The target is a Vibrio PTS sugar transporter subunit IIA. Its binding site combines a helical face with neighbouring loops and a run of acidic strand residues.

Target sequence: MKLVDLIYKDAISIGGSFGASTEAIEALTDKLCLLGKIEHRGQFVAAVIEREEQGPTALGEGLAVPHGKSDSVIEPCVAIAILDSPVKWVGIDEDEEDVDIIVLLGIPLAHQGDTHIALLSELTCLLIDDEFRDSIKRVNSAEALIELIRTASE

Starting minibinder, 92 residues: MTLFEIVYELFKKAIEKAKELFKGSPEEDLVYELEEALNEGKEKYIENTEEFIKFIRKKAKEILKKVRESSKKNKKKYKIIKKALFAIFLLQ

The two are predicted to dock like this:
């Protein structure tokens, strides 16, 4: 299963801003609900917040990867926001991080930890590259973002 | 490549980057401790990727804390090592 195959243009938001990390998680979850990937909005948002409490996913470089395992998730799914203005996110040791790249992952509970780890590993391999992160901040369409990720994954 | 091998190589790359960034500094020894943990974890947990991740993450948290304490008046080193090792903290 490849990360790029889980990315749909209708689950990508280019531009804009959020007042809080929970708003970002909720807005991206709404996109996945509209796509039929998530059944119960509140249950999924709660799973993501619970995971964040176990260890923050905003680890520097303007990036956060909120994610959750939940029975609400019908199949593995991804939503992405690239922001005009950063949103504050709780980081390691309760530091605050400025985040302008948000990748939200939904994982069904029926999938083993292998799916979770495989998708996060692939995402991390892409986003560890400073030039790749700069490139995705410069895209101006969902289609351009998908193509950039596809090319980098090949 | 197996899932374990993908994770192992990702963590190895993160640690190699940290070694470059801390070359010649007092904190370099802490990064080598993490490299030792990577090797130990591979031997212990090659059959269980989740346990391998937990083992390395625990050690990385200890190292991050020590770097934070050693750079109290200037958090630059703490931010640098946190950035270098984010792959280890994300895979949970």
């Amino acid at each position: 299963m490849k990360l790029v195959d889980l990315i749909y243009k209708d689950a990508i938001s280019i531009g804009g801003s959020f007042g809080a990390s929970t708003e970002a998680i909720e807005a991206l979850t709404d996109k996945l609900c509209l796509l039929g990937k998530i059944e119960h909005r509140g249950q999924f948002v709660a799973a993501v917040i619970e995971r964040e409490e176990q260890g923050p996913t905003a680890l520097g470089e303007g990036l956060a990867v909120p994610h959750g395992k939940s029975d609400s998730v019908i199949e593995p799914c991804v939503a992405i926001a690239i922001l005009d203005s950063p949103v504050k996110w709780v980081g390691i040791d309760e530091d605050e991080e400025d985040v302008d790249i948000i990748v939200l992952l939904g994982i069904p509970l029926a999938h083993q930890g292998d799916t979770h780890i495989a998708l996060l590993s692939e995402l991390t391999c892409l986003l560890i590259d400073d030039e790749f992160r700069d490139s995705i901040k410069r895209v101006n369409s969902a289609e351009a973002l998908i193509e950039l990720i596809r090319t980098a994954s090949e | 490549m197996t899932l374990f091998e993908i994770v192992y190589e990702l963590f190895k790359k993160a640690i190699e980057k940290a070694k470059e960034l801390f070359k010649g500094s007092p904190e370099e020894d802490l990064v080598y401790e993490l490299e030792e943990a990577l090797n130990e974890g591979k031997e212990k947990y090659i059959e269980n990727t989740e346990e391998f991740i937990k083992f390395i993450r625990k050690k990385a948290k200890e190292i991050l804390k020590k770097v934070r304490e050693s750079s109290k008046k200037n958090k630059k080193k703490y931010k640098i090592i946190k950035k270098a090792l984010f792959a280890i903290f994300l895979l949970q």

All structures and binding changes here are computational predictions, unconfirmed by measurement. Each round edits the template, the best design so far. Target residues are labelled as such, and all others are the binder's.

## Round 1

Problem: What does R68->F/Y78->N/F89->G do in helices 3 and 4?

Solution: Predicted binding is greatly reduced, and the variant cannot be placed reliably. The edits remove R68's salt bridges to target D93 and D95, Y78's hydrogen bond to target D93, and F89's packing against target L59 and I92. Any of these losses could matter.

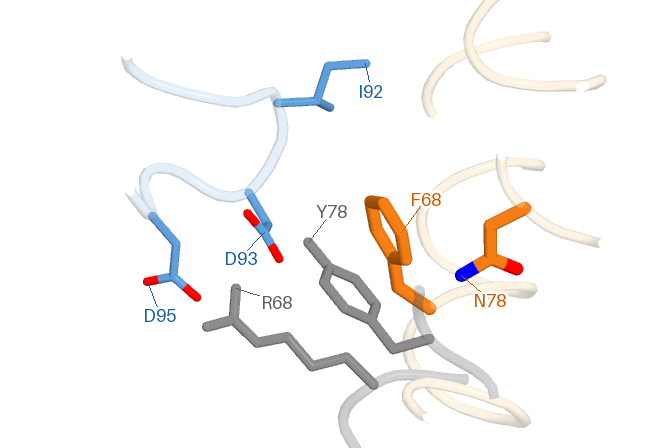
R68->F/Y78->N near target I92, D93 and D95, with old side chains gray, new ones orange and target residues blue. Throughout, dashed lines are the polar contacts of just the one model drawn; some don't hold up in repeat predictions, and the text doesn't count them.

## Round 2

Problem: How does R68->K/K83->A/A87->P fare in the same helices?

Solution: It comes out ahead in the prediction and becomes the template. K68 keeps only the bridge to target D93. A83 gives up a bridge to target E61 but removes a positive charge near target R133. P87 reaches target I128, while K17 pairs with target D130. Added nonpolar packing may help, though no edit is isolated.

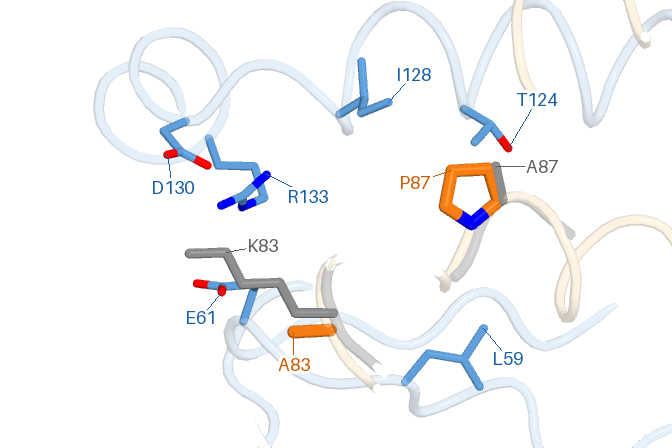
K83->A/A87->P near target E61, I128 and R133.

## Round 3

Problem: What follows from A14->S/E50->R/L90->E, in helix 1, helix 3 and the tail loop?

Solution: Predicted binding falls steeply, with no dependable pose. L90 normally lies against target T57, V65 and T124, an uncharged patch where burying a carboxylate is probably costly. The other edits may contribute.

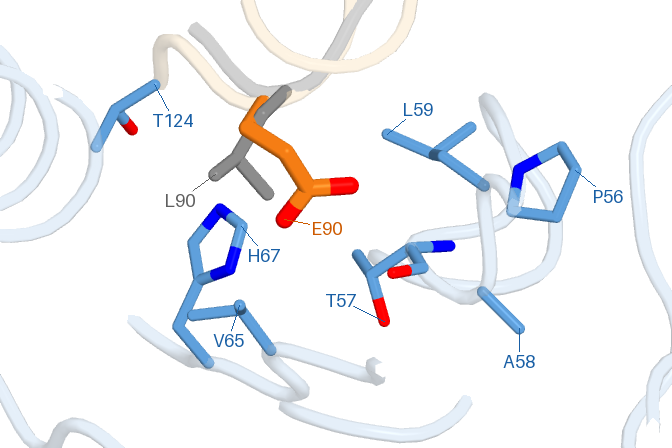
L90->E, overlaid on the template's pose, near target T57, V65 and T124.

## Round 4

Problem: How does F86->L/L91->F/Q92->I, in helix 4 and the tail, compare?

Solution: It comes out far behind in the prediction. F86 spans target L59, L63, T124, L127 and I128, whereas the smaller leucine reaches only the first. Replacing Q92 loses hydrogen bonds to target H67 and Q54. F91 adds target I117, apparently without compensating.

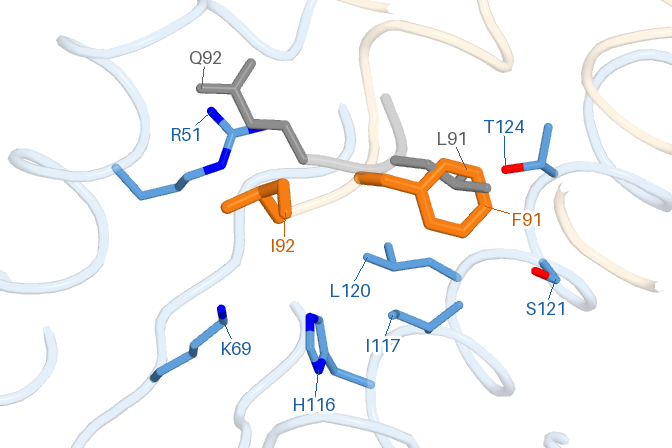
L91->F/Q92->I near target R51, I117 and L120.

## Round 5

Problem: What happens with L10->F/F89->H/L91->N, in helix 1, helix 4 and the tail?

Solution: Predicted binding is sharply reduced, and the placement is uncertain. Polar groups replace F89, which met target L59 and I92, and L91, which met target L120 and S121. That plausibly weakens nonpolar packing, while F10 may crowd the target helix.

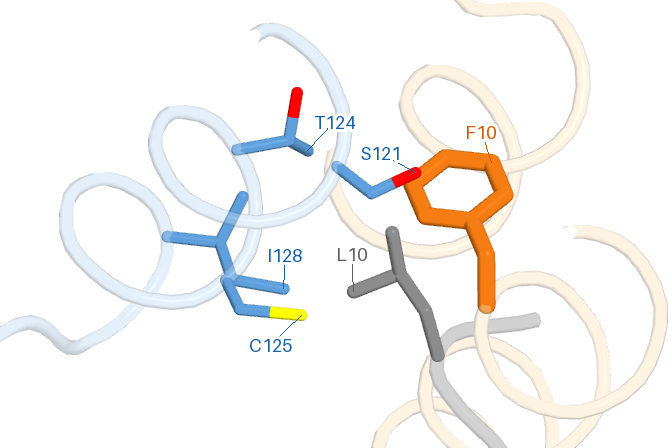
L10->F near target S121, T124 and C125.

## Round 6

Problem: What does K13->L/E50->D/Y78->H do across helices 1, 3 and 4?

Solution: Predicted binding is reduced. H78 preserves the hydrogen bond to target D93, but L13 loses target I128 and the shorter D50 only grazes target I117. The carbon stems of K13 and E50 may have supplied useful packing.

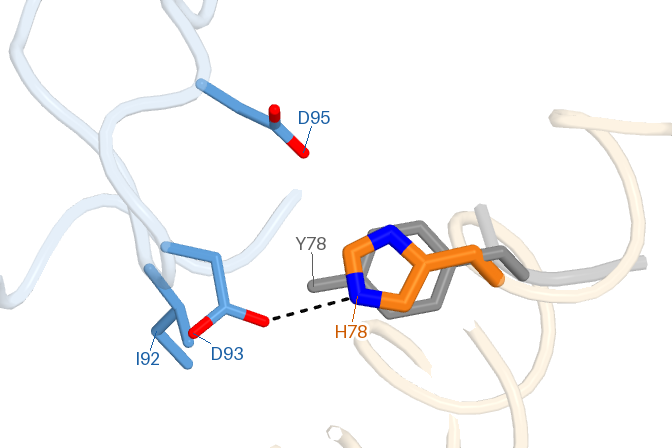
Y78->H near target I92, D93 and D95.

## Round 7

Problem: How does E50->R/F86->L/L90->P fare in helix 3, helix 4 and the tail?

Solution: The prediction puts it far behind, without a trustworthy pose. Leucine probably covers less of the hydrophobic patch around target L59 than F86, and proline cannot donate a backbone hydrogen bond and may bend the tail away from target R51 and V65.

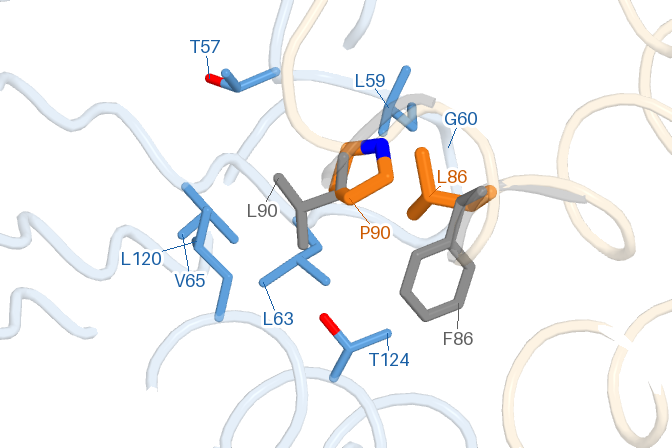
F86->L/L90->P, overlaid on the template's pose, near target L59, V65 and T124.

## Round 8

Problem: What comes of L10->E/A83->S/F86->Y in helices 1 and 4?

Solution: Predicted binding is reduced, and the binder shifts. E10 hydrogen-bonds to target S121, and Y86 to the backbone of target L59 and G60. Both stop packing against target T124, and S83 leaves target E61. The new polar bonds seem not to repay the lost packing.

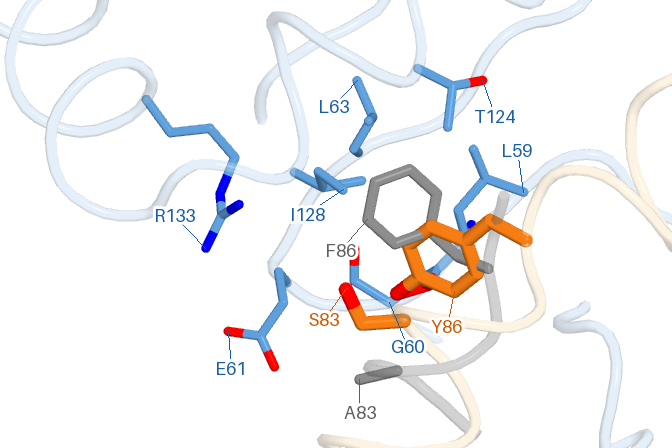
A83->S/F86->Y near target L59, G60 and E61.

## Round 9

Problem: What does E50->Y alone do in helix 3?

Solution: Predicted binding is essentially unchanged, so E50 stays. Tyrosine retains contact with target I117 and adds hydrogen bonds to the backbone of target G113 and D114. These may merely replace bonds to water.

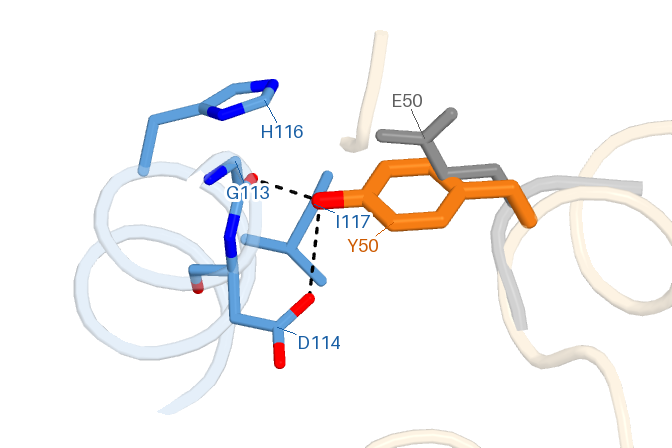
E50->Y near target G113, D114 and I117.

## Round 10

Problem: How does A14->S/F86->S/Q92->H, in helix 1, helix 4 and the tail, compare?

Solution: It comes out behind in the prediction. S86 hydrogen-bonds to target L59 but abandons the ring's other partners. H92 touches target R51 and Q54 without Q92's hydrogen bonds. Either loss could count, while S14, like alanine, just brushes target I128.

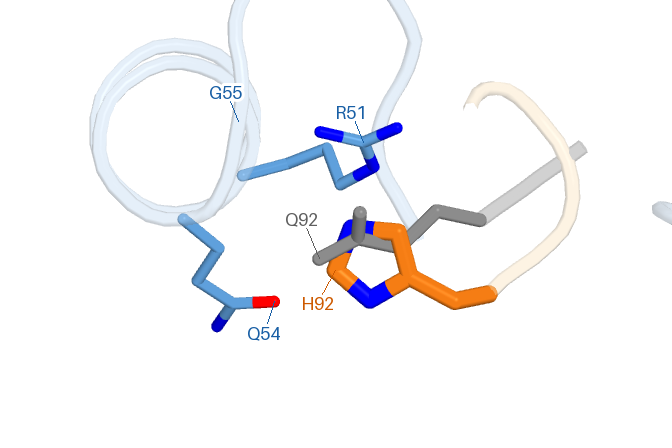
Q92->H near target R51 and Q54.

## Round 11

Problem: What is the effect of I88->F in helix 4?

Solution: Predicted binding is improved, and F88 joins the template. Neither side chain touches the target consistently. Elsewhere, L64 and Y78 gain packing against target D93 while other interactions lapse, so the contacts offer no clear explanation. The ring may adjust the binder's internal packing.

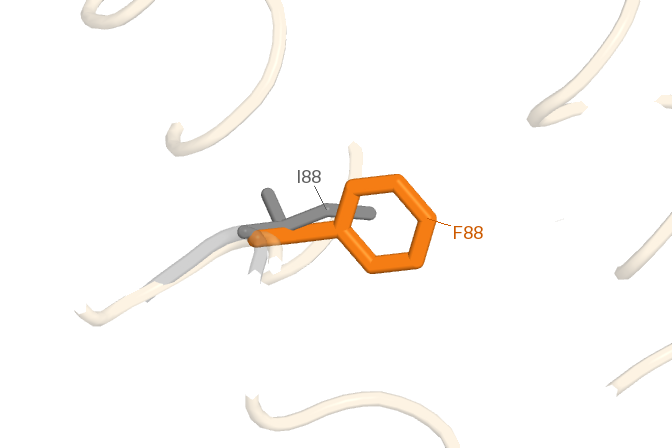
I88->F, with no target residue near enough to draw.

## Round 12

Problem: What does L91->V do in the tail?

Solution: It greatly reduces predicted binding. Leucine rests against target L120 and S121, whereas valine meets only target I117. This isolated edit suggests that hydrophobicity is not enough here, and that leucine's reach and shape matter.

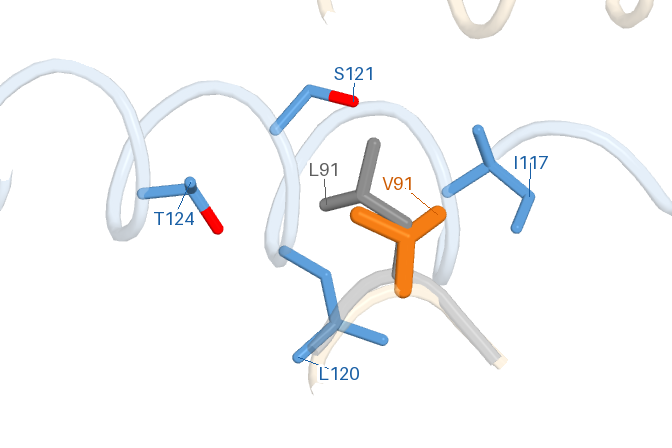
L91->V near target I117, L120 and S121.

## Round 13

Problem: How does I6->Q/K17->R/P87->T fare in helices 1 and 4?

Solution: It falls far behind in the prediction. R17 still pairs with target D130 but loses lysine's hydrogen bond to the backbone of target I128, and T87 loses proline's packing on that residue. These losses may outweigh Q6's closer contact with target S121.

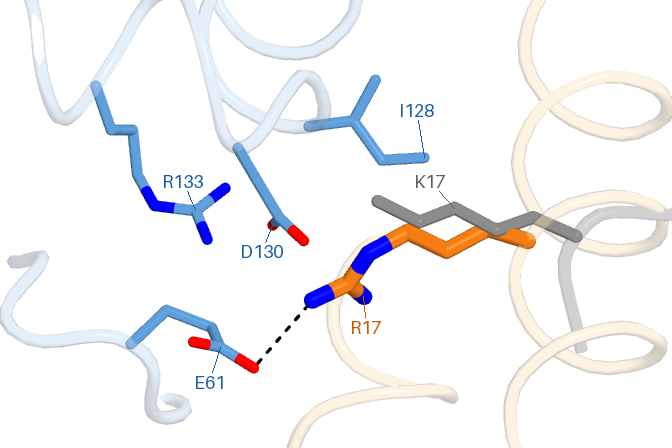
K17->R near target I128, D130 and R133.

## Round 14

Problem: What follows from A14->M/T49->A/K82->A in helices 1, 3 and 4?

Solution: Predicted binding is much reduced, and the binder sits differently. A82 forfeits salt bridges to target D93 and E97, A49 loses a faint contact with target I117, and M14 presses against target C125 and I128. Lost charge pairing and added bulk are both plausible causes.

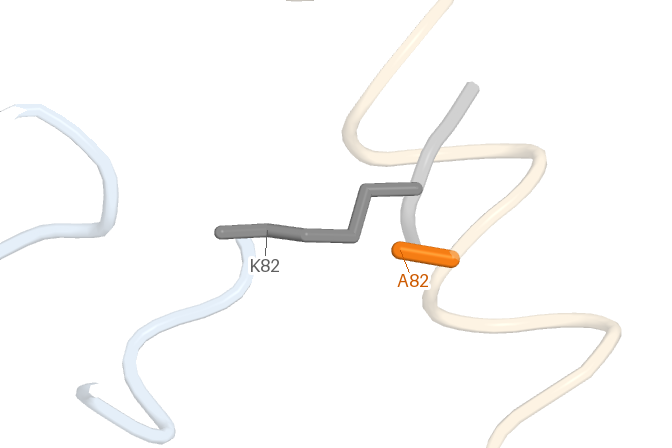
K82->A, with the old binder overlaid on the new pose and no target residue near enough to draw.

## Round 15

Problem: What happens with L10->I/E50->A/F86->M in the same three helices?

Solution: A large drop in binding is predicted. I10 and M86 both lose target T124, M86 also loses target L127, and A50 makes no lasting contact. K17's bridge to target D130 disappears too. The replacements are nonpolar, so shape is a likely difficulty.

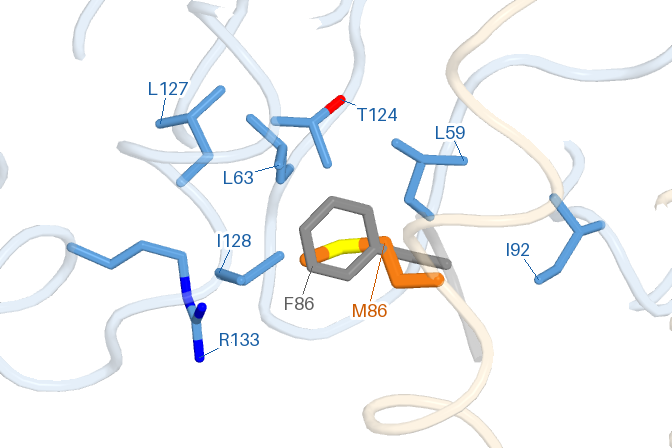
F86->M near target L59, T124, L127 and I128.

## Round 16

Problem: How does L21->K/T49->I/K54->D fare in helices 1 and 3?

Solution: Predicted binding improves, and all three edits enter the template. Where L21 had no steady partner, K21 forms a salt bridge with target D130. I49 turns threonine's glancing contact with target I117 into hydrophobic packing. Position 54 stays off the interface. Both new contacts suit their partners, but their contributions cannot be separated.

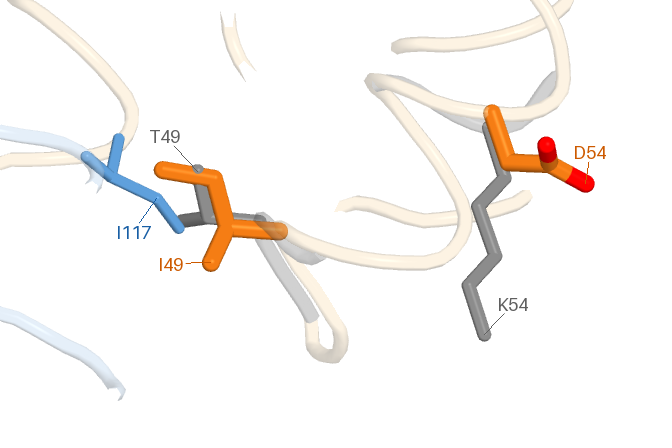
T49->I/K54->D, shown with target I117.

## Round 17

Problem: What does A14->M alone do in helix 1?

Solution: Predicted binding is strongly reduced. Methionine packs against target I128, which alanine only brushed, but K21's bridge to target D130 is lost and the bridges to the acidic strand rearrange. The extra bulk may wedge helix 1 away.

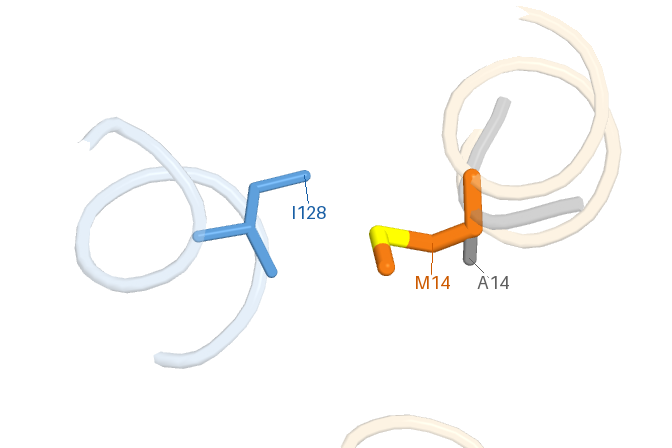
A14->M near target I128.

## Round 18

Problem: What comes of L10->R/K13->H/I49->V in helices 1 and 3?

Solution: The variant lands far behind in the prediction. R10 hydrogen-bonds to target S121 but loses packing there and on target T124. H13 no longer reaches target I128, nor V49 target I117, and K21's salt bridge goes. Again, hydrogen bonds appear a poor trade for close packing.

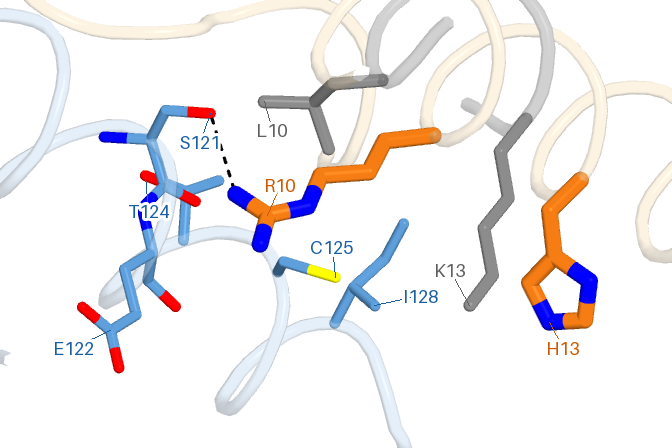
L10->R/K13->H near target S121, C125 and I128.

## What the target wants

The best design comes from round 16. It carries L21->K/T49->I/K54->D/R68->K/K83->A/A87->P/I88->F and is far ahead of the start in predicted binding.

Final sequence: MTLFEIVYELFKKAIEKAKEKFKGSPEEDLVYELEEALNEGKEKYIENIEEFIDFIRKKAKEILKKVKESSKKNKKKYKIIKAALFPFFLLQ

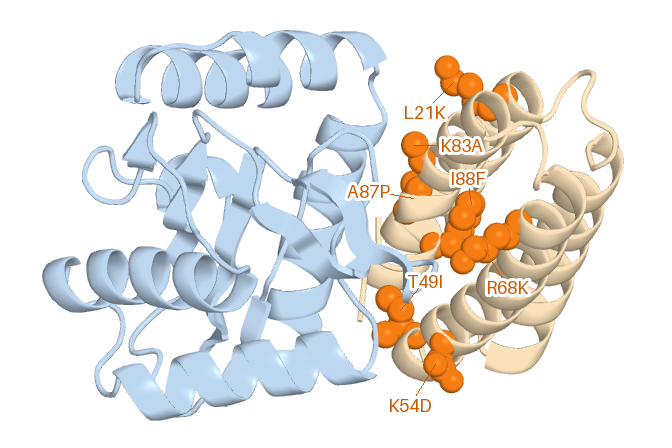
The final complex, with the target pale blue, the binder pale orange and side chains that differ from the start as orange spheres.

The predictions favor a closely fitted nonpolar centre. L10 lies against target S121, T124 and C125, and the F86 ring spans target L59, T124, L127 and I128, with P87 alongside. L90 and L91 meet around target L120, F89 covers target I92, and I49 joins L3 and I53 on target I117.

Around that centre, they favor lysines facing acids: K21 with target D130, K68 with target D95, and K82 with target D93 and E97. Y78 hydrogen-bonds to target D93, and Q92's backbone holds the tail to target R51 and H67.

Single edits give the clearest guidance, with the predictions preferring a small alanine at 14, phenylalanine at 88 and leucine at 91, while tolerating tyrosine at 50. Combined edits argue, less specifically, against reshaping L10 or F86, removing K82's charge, or exchanging central hydrophobic packing for polar groups.